A lone tryptophan, the only one in the target sequence, lies in a loop at the site where a 70-residue minibinder is being designed. The target is a pentapeptide repeat family protein from Pseudomonadota, possibly one domain of it. Nothing here is measured: all structures and outcomes come from a structure prediction model.

Target: MLTDARFERCDLNNTQWQRSKVAHASFDGCKLTGAHFGDVSALGLSFSDCLLNSAMLSGISFYKSQLHNIDFSEADLTYCDFRKAVFVDGGSLSMARVNNARFDDADLREASLHGLRLVDAKLFKGAIISRSQAGMLLAGLGLAVL

Starting binder: MRRRRYSLSANVPPEQEPAFAAFRERFLRVFEEFLAGSDRRRRSDDEFVEILDEAHRRFPGARFVLRPLR

Modelled complex:
């Protein structure tokens, strides 16, 4: 697979990628806390083993992606496409904003879901979770789970 | 003098190697400016995005890799 650029173990915190027509960039082992990714037409971005805490990722597609150890904690994932994505080897969706994001048939079992709010259950149809994650989702709805 | 923090490699055809070497130096300068960020709200982010685009245009099919030098 051809990629325009591969960023390995780069510190890219707070960098601005919006308005870019950059396609096919891949990020491996990168720090991307607070980075801004724009326009949904920026196709082909991939991440592995990245810190995307508080990143702005609205509208990005992760359709059928293997999401290896990605920390999306507190990220803006509104309008993202996670259908059939698989979270592997850890990762986090903790406190992420997921309004209008799609998770149909996603495998979420290896990601933290603490504080994740389920605003529209239809967007999670067929998603795979574990028993312990069920408690996390209930806590995210305001229930005390003991 | 500050040491360069990153390297850029690519699998370009041998006939393109001199052009790539010159481009690499300019690319790394622009990249380091992009990473430094500017309080002046200037176009450094756009310049980096543009030089990525140039890389793809000038060296089609090359796979570029950016890594820290440690």
């Amino acid at each position: 697979m051809l990629t325009d650029a591969r960023f390995e173990r780069c510190d890219l915190n707070n960098t601005q990628w919006q308005r870019s027509k950059v396609a096919h960039a891949s990020f491996d082992g990168c720090k991307l806390t607070g980075a801004h990714f724009g326009d949904v037409s920026a196709l082909g971005l991939s991440f592995s083993d990245c810190l995307l805490n508080s990143a702005m990722l609205s509208g990005i597609s992760f359709y059928k992606s293997q999401l290896h150890n990605i920390d999306f904690s507190e990220a803006d994932l509104t309008y993202c496409d996670f259908r059939k994505a698989v979270f592997v080897d850890g990762g986090s969706l903790s406190m992420a904003r997921v309004n209008n994001a799609r998770f149909d048939d996603a495998d979420l079992r290896e990601a933290s879901l603490h504080g994740l709010r389920l605003v529209d259950a239809k967007l999670f149809k067929g998603a795979i979770i574990s028993r312990s994650q069920a408690g996390m989702l209930l806590a995210g709805l305001g229930l005390a789970v003991l | 003098m500050r040491r360069r923090r990153y390297s850029l490699s690519a699998n370009v055809p041998p006939e393109q190697e001199p052009a790539f070497a010159a481009f690499r130096e300019r690319f790394l300068r622009v990249f380091e400016e992009f990473l430094a960020g500017s309080d002046r709200r200037r176009r450094s982010d756009d310049e980096f995005v543009e030089i990525l685009d140039e890389a793809h245009r000038r060296f089609p099919g090359a796979r570029f890799v950016l890594r820290p030098l440690r």

At the start, the binder's second strand pairs with target R6 to E8, while its two helices rest against target F7, L12, W17 and their neighbours. Each trial makes substitutions in the working design, the best binder so far, which stays unchanged unless a variant is carried forward.

What does F34M do, replacing a first-helix ring that rests on target T15 and W17? The model makes the variant less likely to bind. Methionine only grazes T15 and loses W17, so the tryptophan probably prefers a broad aromatic partner to a flexible chain.

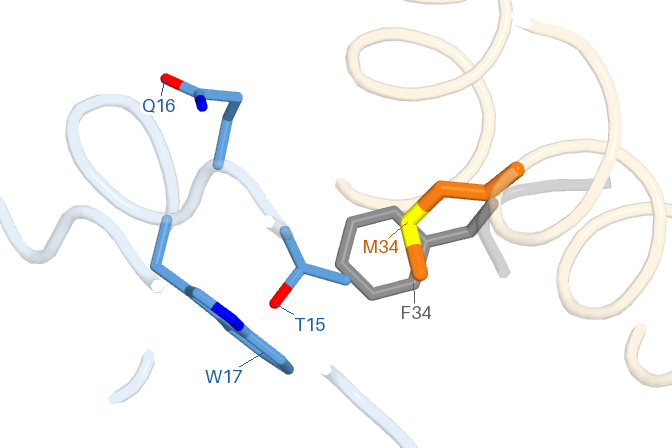
F34M near target T15, Q16 and W17, with the old side chain gray, the new one orange and target residues blue. Throughout, dashed lines are the polar contacts of just the one model drawn; the discussion ignores those that don't recur across predictions.

How does F31I fare, where the same helix presses a phenylalanine against target F7 and L12? By the model, binding is far less likely. Isoleucine keeps no lasting contact and binder F34 loses target W17, although binder R40 gains hydrogen bonds to the target backbone. The shorter side chain apparently cannot reach the hydrophobic patch.

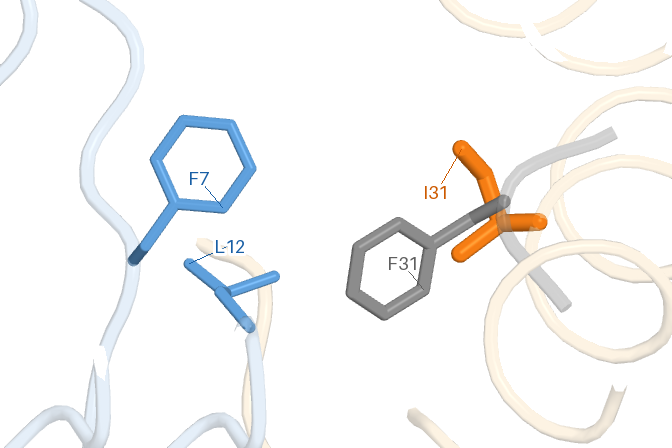
F31I beside target F7 and L12.

What follows from R67Q, at a second-strand arginine that forms a salt bridge with target E8 and lies near target R9? The predicted chance of binding hardly moves. Glutamine still leans on E8, and losing the attraction may be offset by relief from R9's positive charge.

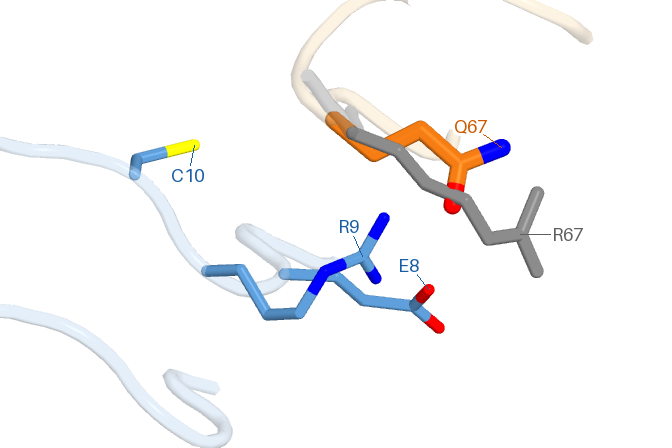
R67Q with target E8, R9 and C10.

And Y6F, at a first-strand tyrosine that lies against target C10 and hydrogen-bonds to the backbone of target D11? This variant is much less likely to bind, by the model. Without the hydroxyl, the hydrogen bond disappears and the ring only brushes C10, suggesting that the bond holds the ring in place.

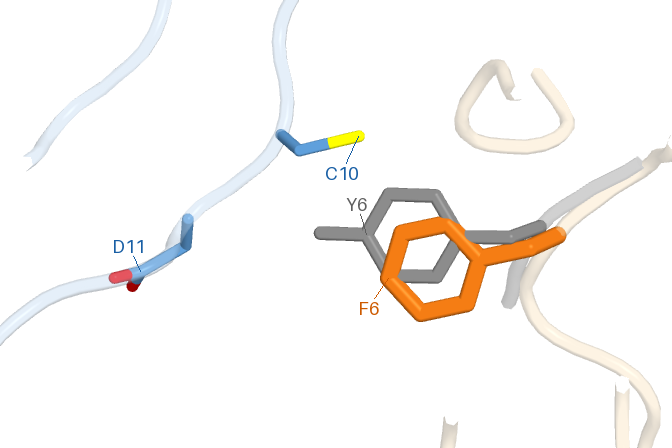
Y6F next to target C10 and D11.

What happens with L35F, at a first-helix leucine touching target L12? The model finds binding far less likely. The ring settles on target T15 instead, perhaps because it is too bulky for the space by L12.

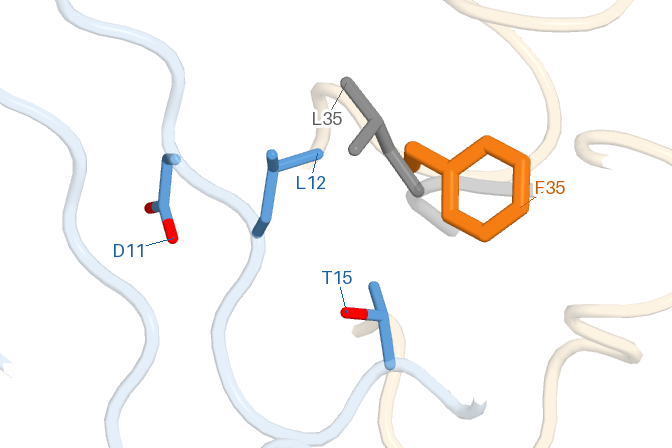
L35F among target D11, L12 and T15.

Does H56R matter, where a second-helix histidine skims target D4? The variant is about as likely to bind, by the model. Arginine finds no stable partner despite the nearby acid, so one marginal arrangement seems to replace another.

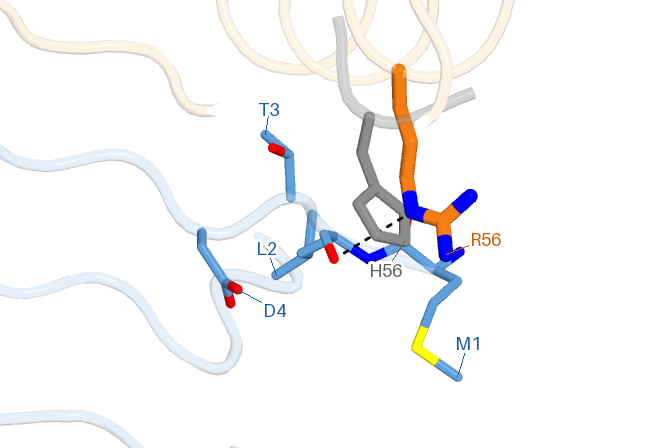
H56R near target M1, L2, T3 and D4.

What about F31Q+R67Q, changing both the ring on target F7 and L12 and the salt bridge to target E8? Binding becomes far less likely in the model, which cannot place the binder with confidence. Since R67Q alone is neutral, the probable cause is polar glutamine facing the hydrophobic patch.

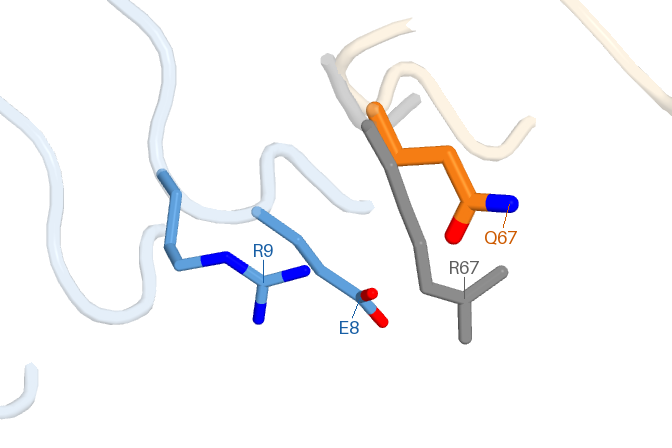
R67Q with target E8 and R9.

How does F31V+V65P turn out, altering that ring along with a second-strand valine lying across target R6 and E8? The model rates it much less likely to bind. No reliable arrangement emerges. Valine may be too short at 31, and proline tends to distort strands, but their effects cannot be separated.

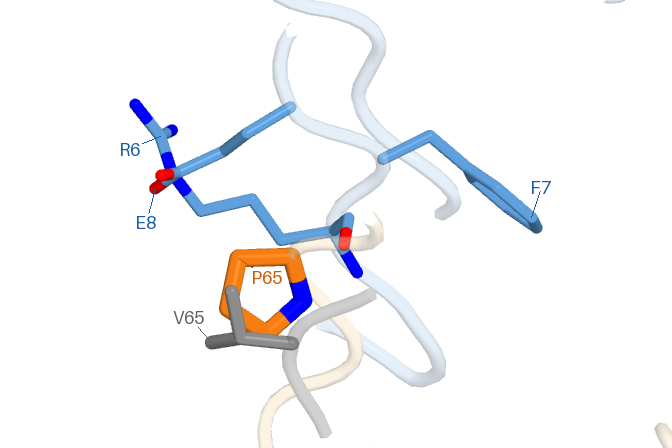
V65P overlaid on the earlier design's pose, with target R6, F7 and E8.

What does V65E do at that same valine over target R6 and E8? The predicted likelihood of binding falls steeply. Glutamate keeps R6 but loses E8, and binder R67 now lies near the like charge of target R6 rather than R9. Repulsion from E8 and the loss of a good strand-forming residue are plausible reasons.

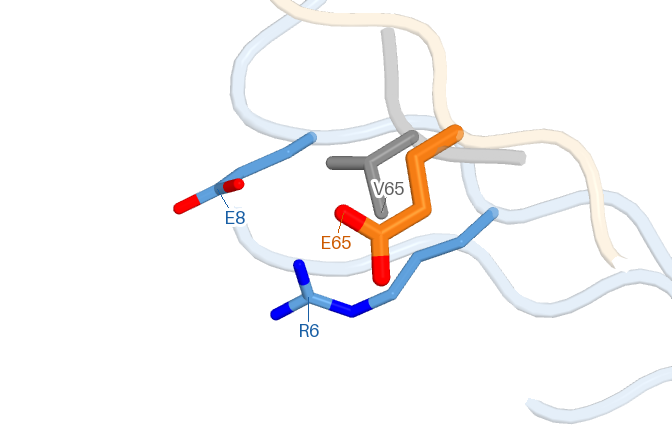
V65E beside target R6 and E8.

What comes of F31I+L35D+L66Q, where the old side chains cover target F7 and L12, and the binder L66 backbone pairs with target R6 and E8? By the model, this design is far less likely to bind. Its placement is too uncertain to read contacts. F31I is already costly alone, and two polar groups facing a greasy surface may add to the cost.

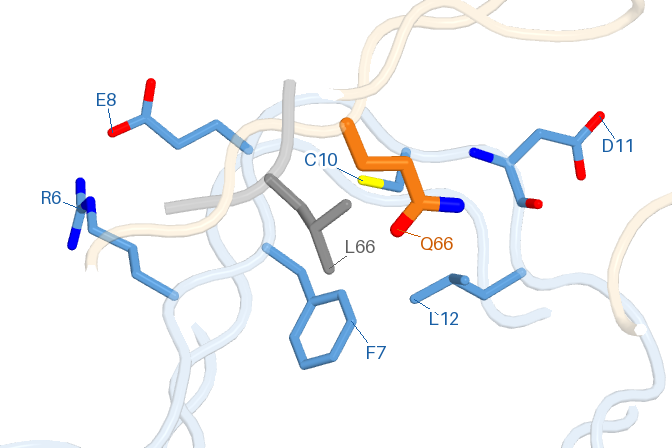
L66Q overlaid on the earlier design's pose, with target R6, F7, E8, C10, D11 and L12.

How does L35V fare, at the leucine resting on target L12? The model finds it more likely to bind, and it becomes the working design. Valine lightly touches target D11, L12 and T15. Taken with L35F, this suggests that a compact nonpolar side chain lets the helix sit more comfortably.

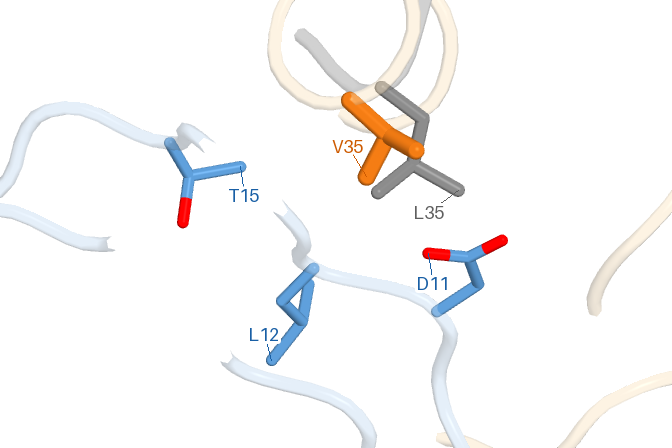
L35V among target D11, L12 and T15.

What is the effect of P68K+R70Q, at a second-strand proline against target R9 and a terminal arginine with no lasting contact? Binding is more likely by the model, and both substitutions are carried forward. Lysine keeps R9, forms a salt bridge with target D11 and adds a backbone hydrogen bond to target E8, while Q70 stays free. Elsewhere, binder F64 gains target L2 and binder L66 gains target C10, but binder F31 loses target F7. Unlike proline, lysine has a backbone NH to extend the strand pairing, a plausible explanation, though neither substitution is tested alone.

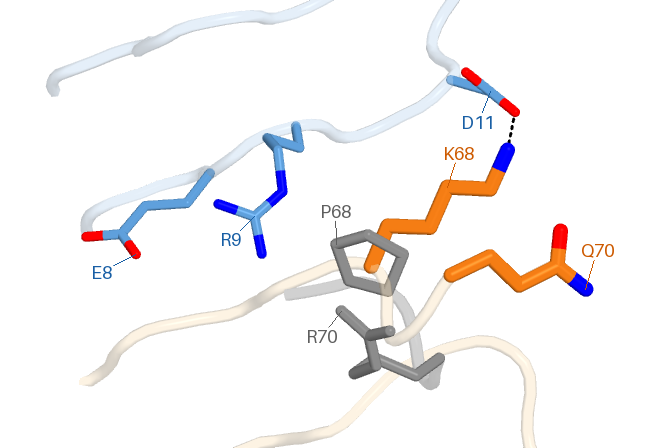
P68K+R70Q with target E8, R9 and D11.

What about F31Y+A55V+F64L, where F31 touches target L12, second-helix A55 grazes target L2, and loop residue F64 meets both L2 and the target R6 backbone? The variant is much less likely to bind, by the model. Tyrosine hydrogen-bonds to the target D11 backbone, valine presses on L2, and leucine keeps only the backbone bond. The binder shifts, its Y6 losing target C10 and D11 and its F34 losing target W17. The new contacts may come at the expense of these anchors, though no single substitution can be blamed.

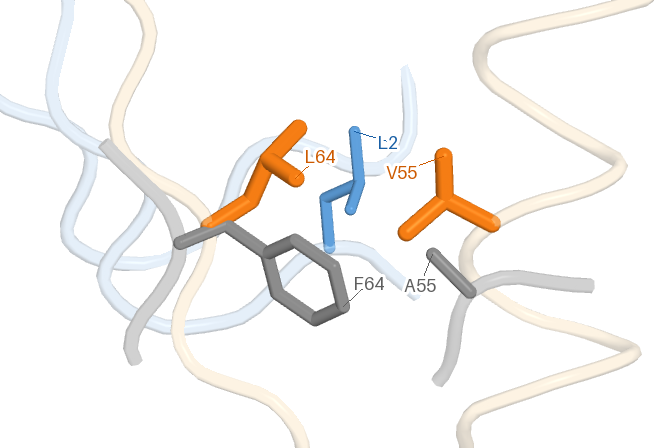
F64L and A55V near target L2.

How does D53E+H56A+L66I fare, when second-helix D53 brushes target M1, H56 meets target M1 and L2, and L66 pairs with the target strand while covering F7 and C10? The model judges it more likely to bind, so all three join the working design. Glutamate has no steady partner, alanine keeps both side-chain contacts but loses a hydrogen bond to M1, and isoleucine preserves leucine's interactions. Binder F31 regains target F7. Isoleucine's preference for strands may help, but the credit belongs to the set.

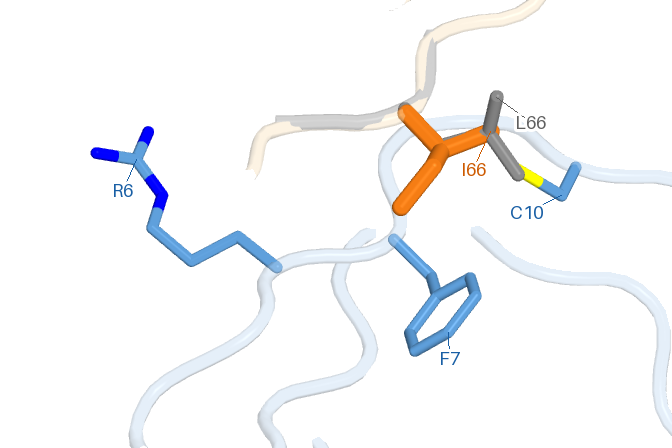
L66I against target R6, F7 and C10.

Does Q70E make a difference, at a terminal glutamine that now skims target R9? The modelled chance of binding is essentially unchanged. Glutamate makes no lasting contact, although binder R63 picks up target D4. The chain end is probably too mobile to hold a salt bridge.

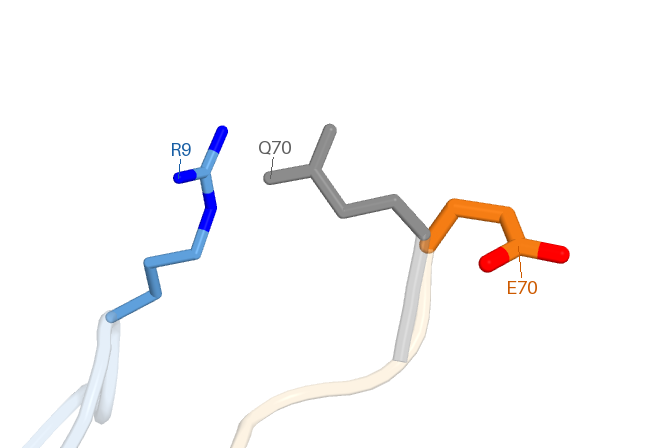
Q70E near target R9.

What results from V35H+F64W+R67G, where V35 grazes target D11, L12 and T15, F64 bonds to the target R6 backbone, and R67 meets target E8 and R9? By the model, binding is far less likely. Histidine touches L12 and hydrogen-bonds to the D11 backbone, tryptophan adds target L2 and A5, and glycine gives up the salt bridge, only brushing target E8 and C10. A loosened strand or crowding at 35 could outweigh the added contacts.

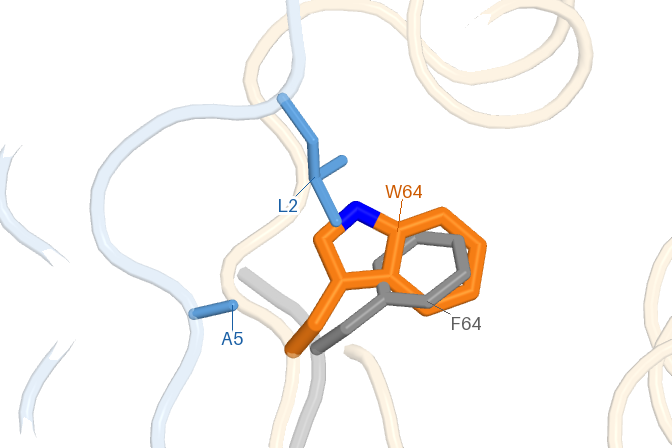
F64W beside target L2 and A5.

And D45K+F48L, where the second helix skims target Q16 and R19 with its aspartate and rests its ring on target W17? The model's likelihood of binding drops sharply. Both new side chains touch W17, and lysine also reaches target Q16 and the Q18 backbone, but sits near positive R19. Binder D46 and V49 lose R19, and binder A56 loses target M1. Charge repulsion, the smaller side chain at 48, or both may unseat the helix.

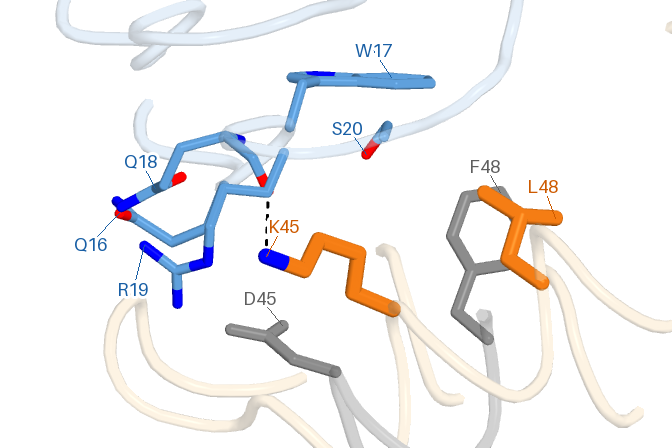
D45K+F48L with target Q16, W17, Q18, R19 and S20.

What does D46W+I66M bring, replacing a second-helix salt bridge to target R19 and the strand isoleucine over target F7 and C10? This variant is far less likely to bind, by the model. Tryptophan only glances off R19, while methionine keeps isoleucine's contacts. The lost charge pair is the visible suspect, though a more flexible side chain at 66 may contribute.

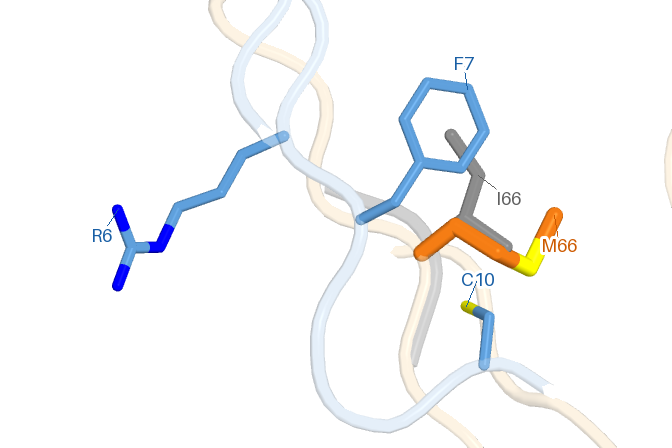
I66M against target R6, F7 and C10.

The best design overall carries L35V+D53E+H56A+L66I+P68K+R70Q. The model finds it far more likely to bind than the starting binder and is confident of its interface.

Final binder: MRRRRYSLSANVPPEQEPAFAAFRERFLRVFEEFVAGSDRRRRSDDEFVEILEEAARRFPGARFVIRKLQ

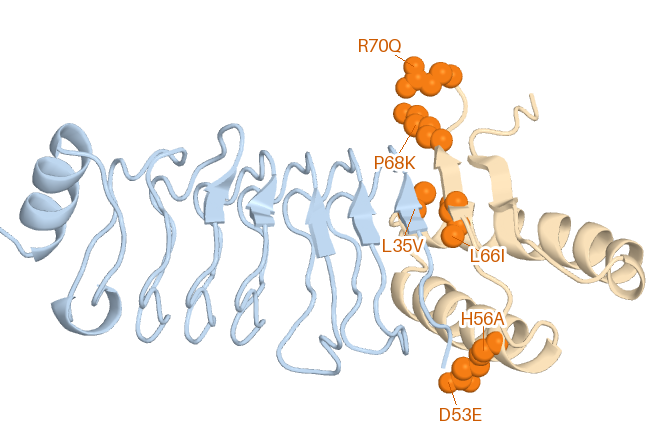
The whole final complex, with the target pale blue, the binder pale orange and side chains that differ from the start as orange spheres.

The predictions favor a binder whose residues 64, 66 and 68 pair by their backbones with target R6 and E8. That strand does well with valine at 65, isoleucine at 66 and lysine at 68, reaching target D11. Around it, the model favors phenylalanine at binder 31 over target F7 and L12, phenylalanine at 34 against target W17, tyrosine at 6 for its hydrogen bond, and a compact valine at 35. Binder F48 on target W17 and binder D46 opposite target R19 also look worth keeping, although they are only changed in combinations. Positions 56, 67 and 70 tolerate some variation.

The predictions argue against shrinking the aromatic anchors, removing the hydroxyl at 6, adding bulk at 35 or placing an acid at 65. Polar groups on the hydrophobic patch, proline or glycine within the paired strand, and positive charge beside target R19 are also suspect, on evidence from combined substitutions.